The target is the transcriptional repressor NrdR from Bartonella bacilliformis.

Target sequence: MRCPYCQCEDTQVKDSRPAEEGAVIRRRRVCSVCGGRFTTFERVQLRELLVLKKSGRRELFNRDKLMKSVDLAMRKRNIDPDRIERAISGIVRRLESLGEPEIASEKIGYLVMESLKRIDDIAYIRFASVYRDFRNASDFHDIIDELSKDVADIESCFDE

Starting minibinder: SEEDELFKVAEKEADEKIKKAGSGSGWFREEYKDYYIYFDIEPDKKNPRYYLVYITIVPKDFQ

The predicted pose of the binder on its target:
Amino acid sequence: MRCPYCQCEDTQVKDSRPAEEGAVIRRRRVCSVCGGRFTTFERVQLRELLVLKKSGRRELFNRDKLMKSVDLAMRKRNIDPDRIERAISGIVRRLESLGEPEIASEKIGYLVMESLKRIDDIAYIRFASVYRDFRNASDFHDIIDELSKDVADIESCFDE
Amino acid sequence: SEEDELFKVAEKEADEKIKKAGSGSGWFREEYKDYYIYFDIEPDKKNPRYYLVYITIVPKDFQ
């Protein structure tokens, strides 16, 4: 902890007490270099993620909103809910570990598609269509071409 | 108390600095009335979803 008087980083904690109903720790400290005494108020702060929409709007990242989007893509797919939860938690962890204050909604969509491709091809196609909905037609053709073999297999299953 | 009021002002400022800096850690000094307010903000290595926020309030004429 940096001393406010001499700017050294060699300071010792002499006393700690809870404050703000336990949300904050108040600590009495002494600088080893200058002998100055000071108090720190210490807390944790949840890292907030902002999503930058295509429109230029910014909104707070919401795990429940992400889950709802994935649930829509997996409708009637009979996929293990625990597997879905683990995938969502993994995506959230990756986004939080990037350390960026704003994440483009396109990047979130890409990470979701990457995860869904490993879980269920039909859910992946459904989500990709929504994710690419605001892009031009060439984007949709690229996705379809990439999955054309899987899409054909899926369509044959639904002809019955 | 005055210390509690100063802490509330400092807490709001820390929240704004975190939003602007994003994921970055940093050391900052602000002035408020007769006080310096020091902020030391760093990522929590054990819990990567959190920042550790240290606020120190010191009278300007501490001599």

Nothing here is measured: every structure and every effect on binding is a model's prediction.

## Design 1: Asp44

The binder's loop residue Asp44 has no steady target contact. Is predicted binding preserved, improved or reduced with tyrosine in its place?

Improved, making this the current lead. Tyr44 makes no steady contact either. Binder Tyr50 gains a backbone partner in target Gly99, but other contacts disappear, so the cause is unclear.

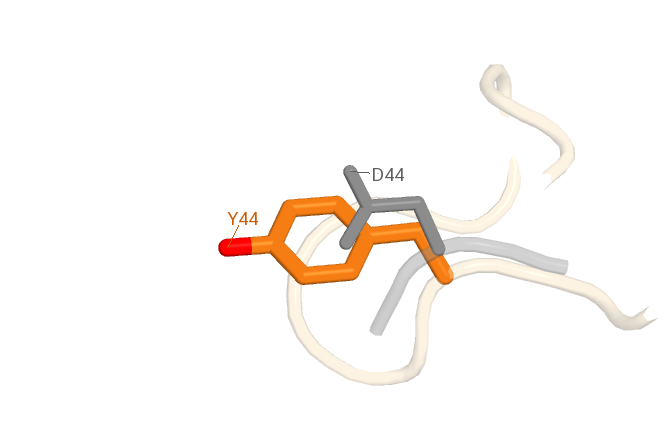
Tyrosine (orange) in place of Asp44 (gray), with the old binder overlaid on the new pose and no target residue (otherwise blue) close enough to draw. Each close-up shows one of several predicted models, with close polar atoms joined by dashes; the text goes by what most predictions agree on, which may be fewer bonds.

## Design 2: Tyr51

In the binder's third strand, Tyr51 pairs backbones with target Gln45 and touches Arg47. Does proline in its place tend to improve or spoil binding?

It spoils predicted binding badly, and the model cannot place the binder reliably. Proline lacks a backbone NH and probably disrupts strand pairing.

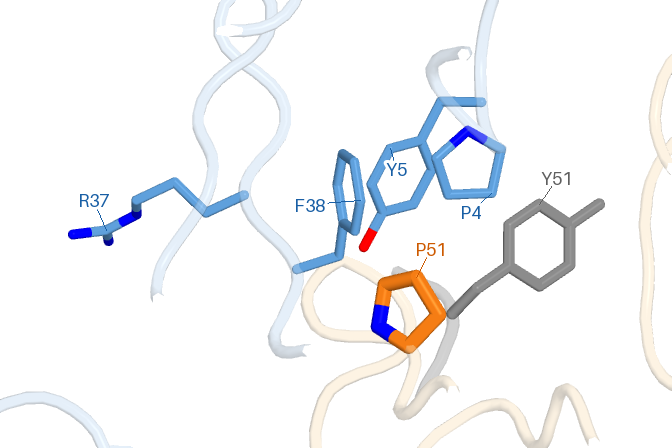
Proline in place of Tyr51, old binder overlaid, with target Pro4, Tyr5, Arg37 and Phe38.

## Design 3: Phe7

Phe7, on the binder's helix, rests against target Glu20, Val24 and Phe41. Up, down or flat: binding with leucine in its place?

Predicted about flat, so the lead stands. Leucine loses Val24 but keeps the other two, apparently enough here.

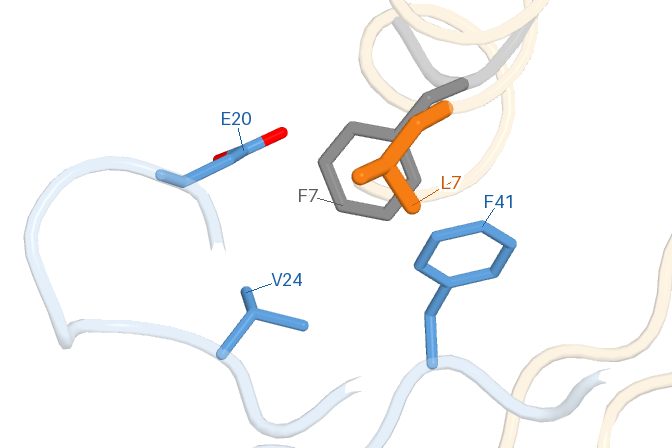
Leucine in place of Phe7, with target Glu20, Val24 and Phe41.

## Design 4: Arg49

The binder's loop residue Arg49 pairs backbones with target Arg47, forms a salt bridge with Glu48 and touches Pro101. Does phenylalanine in its place favour or disfavour binding?

It disfavours predicted binding. Phe49 adds target Leu50 but cannot form the salt bridge, suggesting that charge matters more here than extra packing.

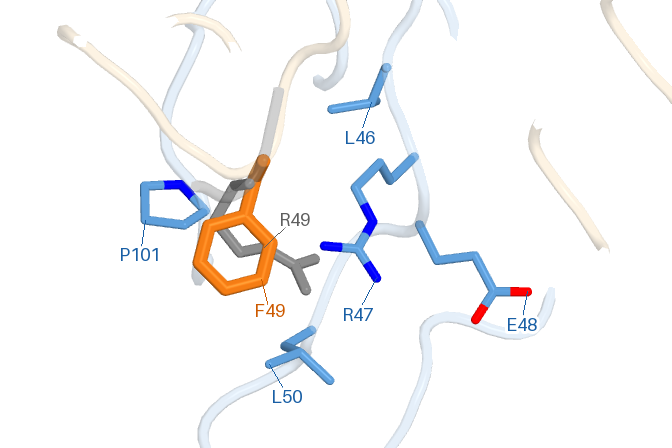
Phenylalanine in place of Arg49, with target Arg47, Glu48, Leu50 and Pro101.

## Design 5: Trp27

Trp27, in the binder's first strand, leans on target Arg2. Is binding preserved, improved or reduced with aspartate in its place?

Roughly preserved in the model, and the lead stays. Asp27 has no lasting target contact, so the ring's packing seems dispensable.

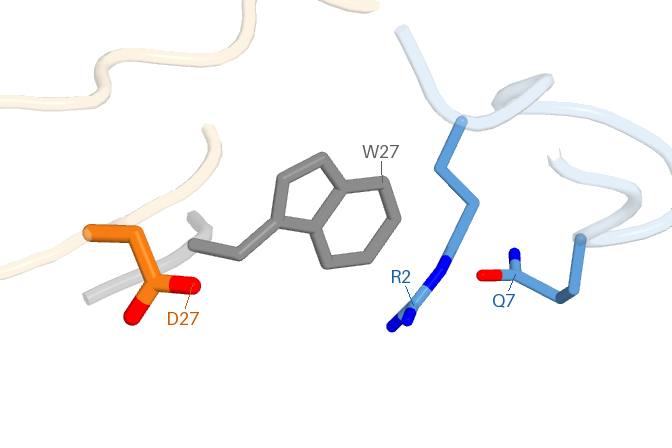
Aspartate in place of Trp27, with target Arg2 and Gln7.

## Design 6: Asp15, Ile55 and Thr56

Binder Asp15 forms a salt bridge with target Arg43, while in the third strand Ile55 pairs backbones with target Phe41 and Thr56 touches target Phe38. Do glutamine, leucine and tyrosine in their respective places improve or spoil binding?

Together they improve predicted binding, giving a new lead. Gln15 hydrogen-bonds to target Gln45, Leu55 keeps the pairing, and Tyr56 spreads across target Met1, Pro4, Phe38 and Thr40. That broader packing may help, but this design cannot separate the three changes.

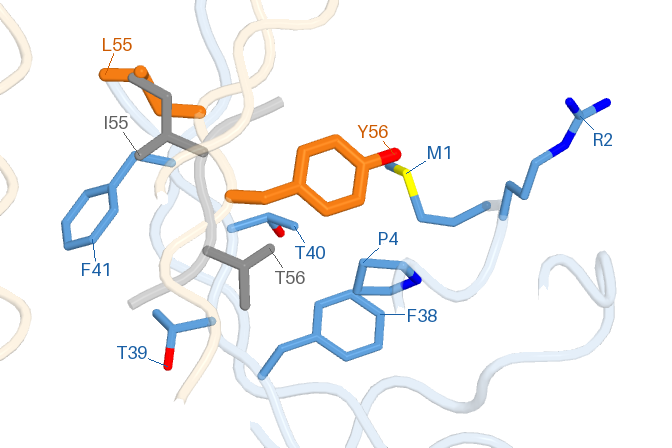
Tyrosine in place of Thr56 and leucine in place of Ile55, with target Met1, Pro4, Phe38, Thr40 and Phe41.

## Design 7: Val58

Further along the binder's strand, Val58 nestles against target Pro4, Tyr5 and Phe38. Does binding go up, down or stay flat with phenylalanine in its place?

Far down in the prediction, with no dependable bound arrangement. The ring is probably too large for this spot.

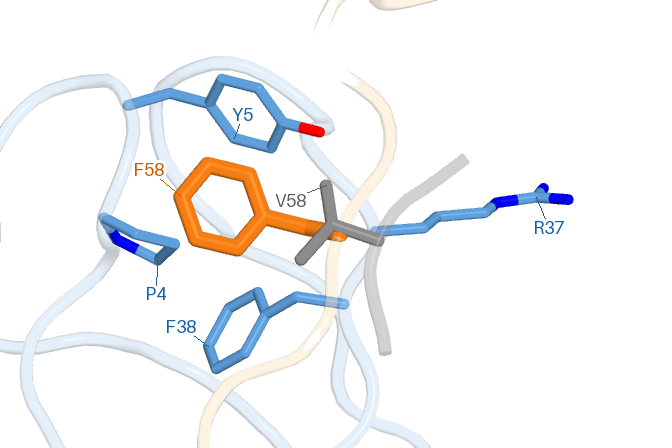
Phenylalanine in place of Val58, with target Pro4, Tyr5, Arg37 and Phe38.

## Design 8: Val53

Binder Val53 both touches target Arg43 and pairs with its backbone. Does tryptophan in its place favour or disfavour binding?

It disfavours modelled binding. Trp53 keeps those contacts and adds target Phe41, but binder Tyr38 and Tyr56 lose target Pro4. The bulk may shift how the strand sits.

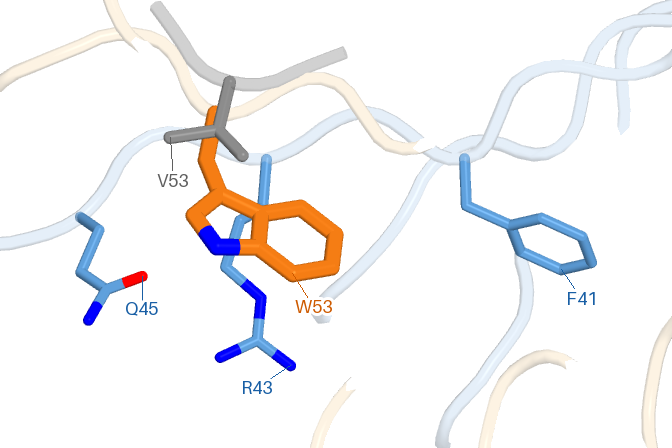
Tryptophan in place of Val53, with target Phe41, Arg43 and Gln45.

## Design 9: Leu55

Binder Leu55 meets target Phe41 through its backbone. Is binding preserved, improved or reduced with isoleucine back in its place?

Slightly improved in the prediction, and this becomes the current lead. The backbone bond is unchanged; isoleucine's branched shape may simply suit a strand better.

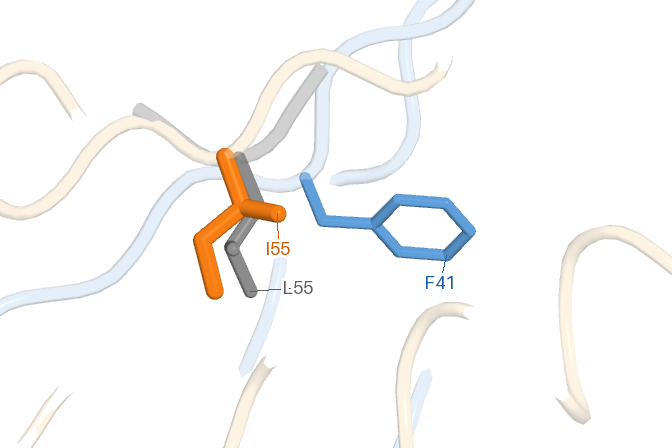
Isoleucine in place of Leu55, with target Phe41.

## Design 10: Tyr56

Binder Tyr56 now covers target Met1, Phe38 and Thr40. Does threonine in its place tend to improve or spoil binding?

It tends to spoil predicted binding. Threonine reaches only target Pro4 and Phe38, and binder Glu3 and Asp4 lose their salt bridges. This suggests the ring contributes to the gain in design 6.

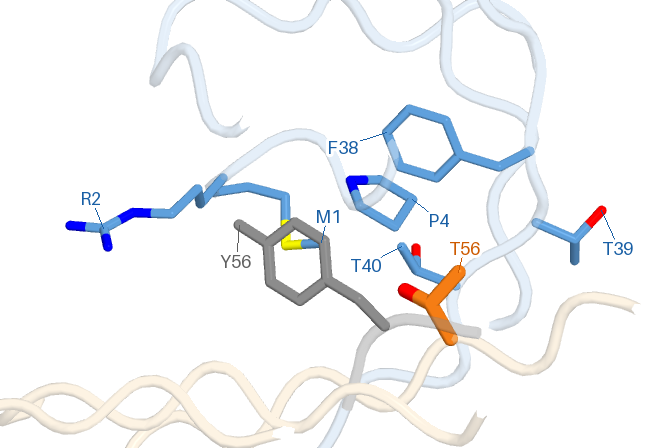
Threonine in place of Tyr56, with target Met1, Pro4, Phe38 and Thr40.

## Design 11: Phe7

Binder Phe7 still lies against target Glu20, Val24 and Phe41. Up, down or flat: binding with tyrosine in its place?

Computed to be about flat, so phenylalanine stays. Tyrosine keeps all three partners, and its hydroxyl seems to add little.

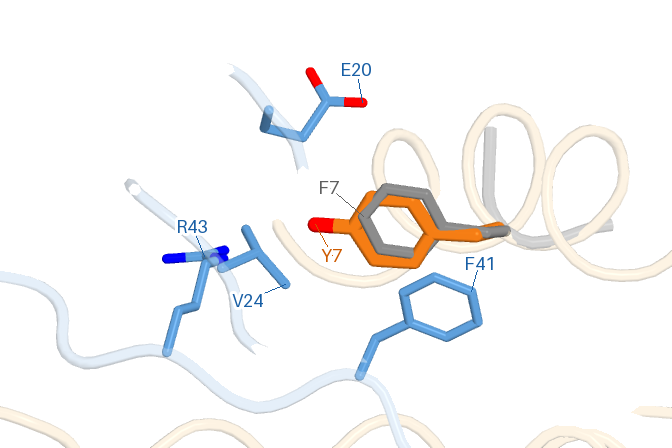
Tyrosine in place of Phe7, with target Glu20, Val24, Phe41 and Arg43.

## Design 12: Phe7

With those same contacts at stake, does leucine in place of Phe7 favour or disfavour binding in the current lead?

It strongly disfavours predicted binding. Leucine holds only target Phe41, and the salt bridges from binder Glu3 and Asp4 vanish. Design 3 tolerates this very change, so context matters: the helix may now depend on a ring to position it.

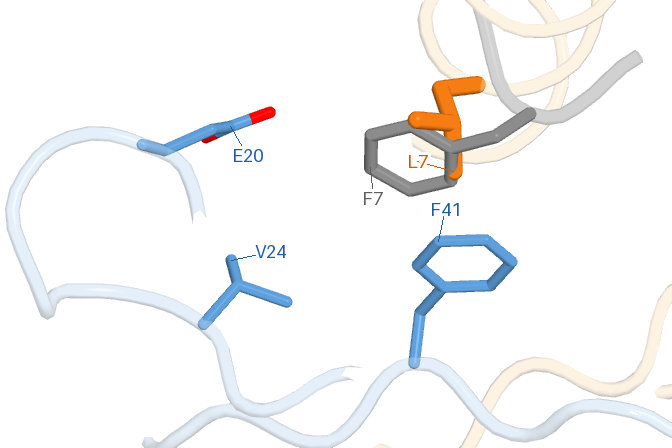
Leucine in place of Phe7, with target Glu20, Val24 and Phe41.

## Design 13: Gln15

Gln15, on the binder's helix, hydrogen-bonds to target Gln45. Is binding preserved, improved or reduced with aspartate in its place?

Roughly preserved, the model says, and the lead keeps glutamine. Asp15 finds no steady partner, so that hydrogen bond probably matters little.

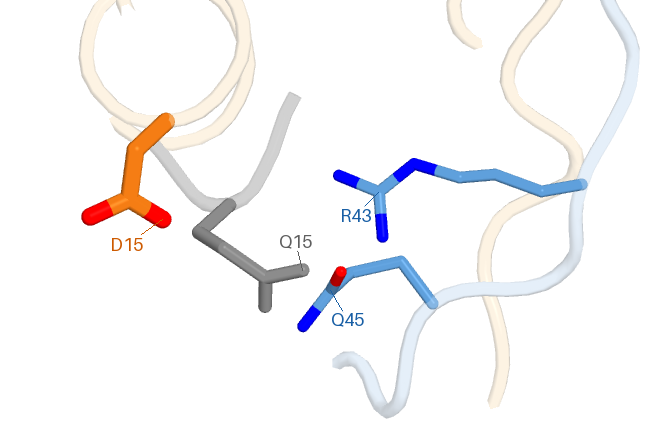
Aspartate in place of Gln15, with target Arg43 and Gln45.

## Design 14: Asp4

Early in the binder's helix, Asp4 forms a salt bridge with target Arg26. Does glutamine in its place improve or spoil binding?

It seems to do neither in the prediction, so aspartate remains. Gln4 hydrogen-bonds to target Glu20, while binder Glu3 takes over the bridge, perhaps compensating.

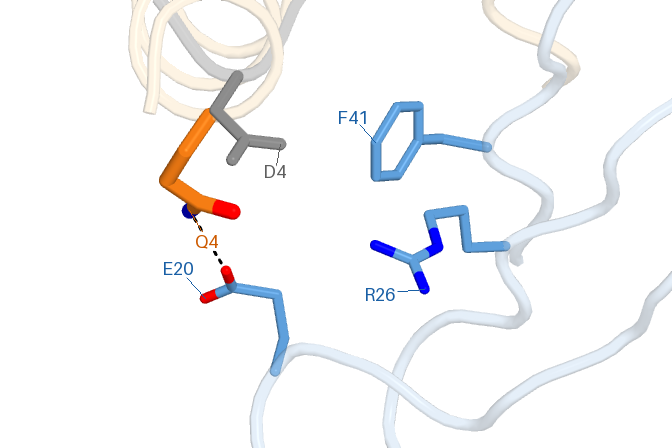
Glutamine in place of Asp4, with target Glu20, Arg26 and Phe41.

## Design 15: Gln15, Ile18 and Tyr56

Binder Gln15 and Ile18 contact target Gln45, while Tyr56 covers target Met1, Phe38 and Thr40. Up, down or flat: binding with aspartate, valine and threonine in their respective places?

Down, by prediction. Asp15 and Val18 keep target Gln45, and Asp15 adds salt bridges to target Arg43 and Arg63, but Thr56 touches only target Pro4 and Phe38. Given designs 10 and 13, losing tyrosine is the likeliest cause, though valine is untested alone.

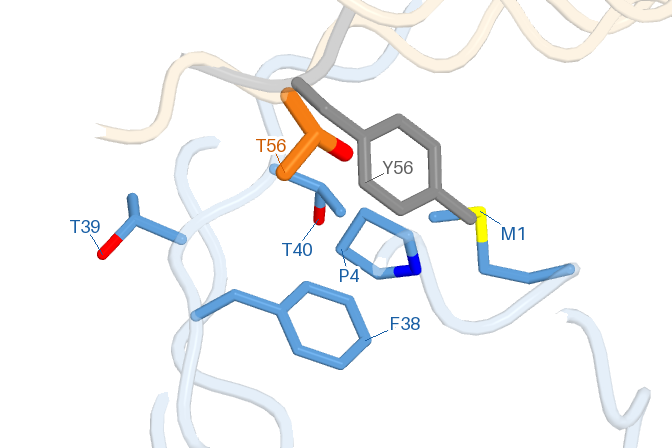
Threonine in place of Tyr56, old binder overlaid, with target Met1, Pro4, Phe38 and Thr40.

## Design 16: Phe62

The binder's tail residue Phe62 sits against target Tyr5 and Gly36. Does tyrosine in its place favour or disfavour binding?

It is predicted to do neither, leaving the lead unchanged. Tyr62 keeps target Tyr5 and loses Gly36, apparently at little cost.

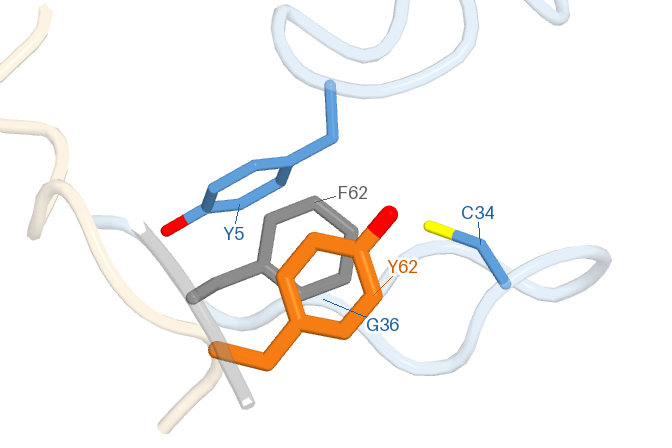
Tyrosine in place of Phe62, with target Tyr5, Cys34 and Gly36.

## Design 17: Phe62

Starting from the same contacts, is binding preserved, improved or reduced with threonine in place of Phe62?

Roughly preserved in the model, and the change is not kept. Threonine only grazes target Tyr5 and Gly36, while binder Gln63 gains a backbone bond to that glycine. The ring seems optional.

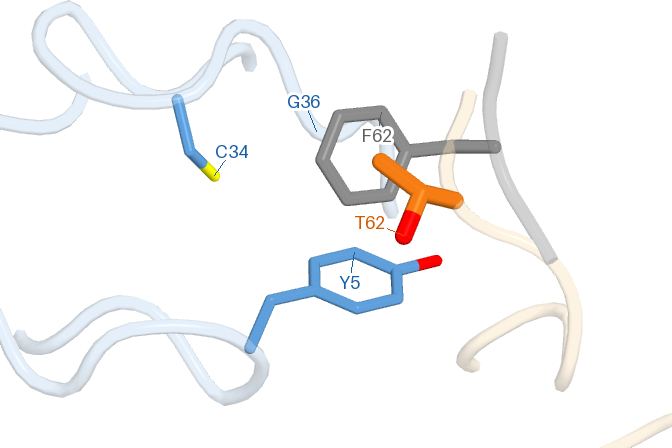
Threonine in place of Phe62, with target Tyr5, Cys34 and Gly36.

## What NrdR wants from a binder

Design 9 is the overall best and is predicted to bind far better than the start. It carries glutamine in place of Asp15 and tyrosines in place of Asp44 and Thr56, and its interface is modelled with moderate confidence.

Final sequence: SEEDELFKVAEKEAQEKIKKAGSGSGWFREEYKDYYIYFDIEPYKKNPRYYLVYIYIVPKDFQ

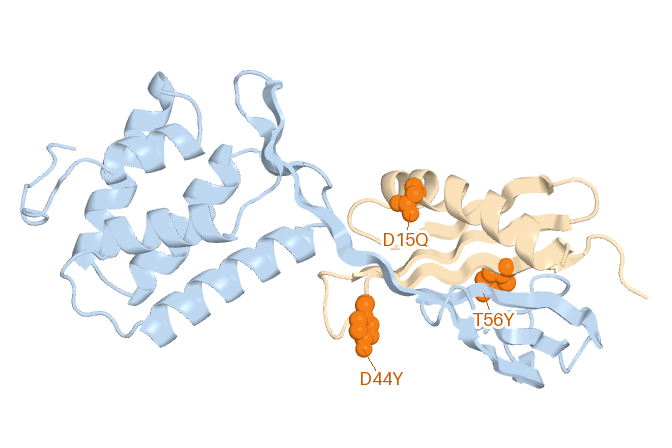
The final complex, target pale blue and binder pale orange, with side chains that differ from the start as orange spheres.

The predictions favour a binder strand whose positions 51, 53, 55 and 57 pair backbones with target Gln45, Arg43, Phe41 and Thr39. Along it, they prefer compact valines at 53 and 58, isoleucine slightly over leucine at 55, and a broad tyrosine at 56 to cover target Met1, Phe38 and Thr40.

Elsewhere on the binder, they favour an aromatic ring at 7 against target Glu20, Val24 and Phe41, and arginine at 49 near the target's glutamates. Tyrosine at 44 helps for reasons the contacts leave open, while positions 4, 15, 27 and 62 tolerate the single changes tried.

They argue against proline in the pairing strand, bulky rings at 53 or 58, trading the charge at 49 for a ring, and giving up the rings at 7 or 56.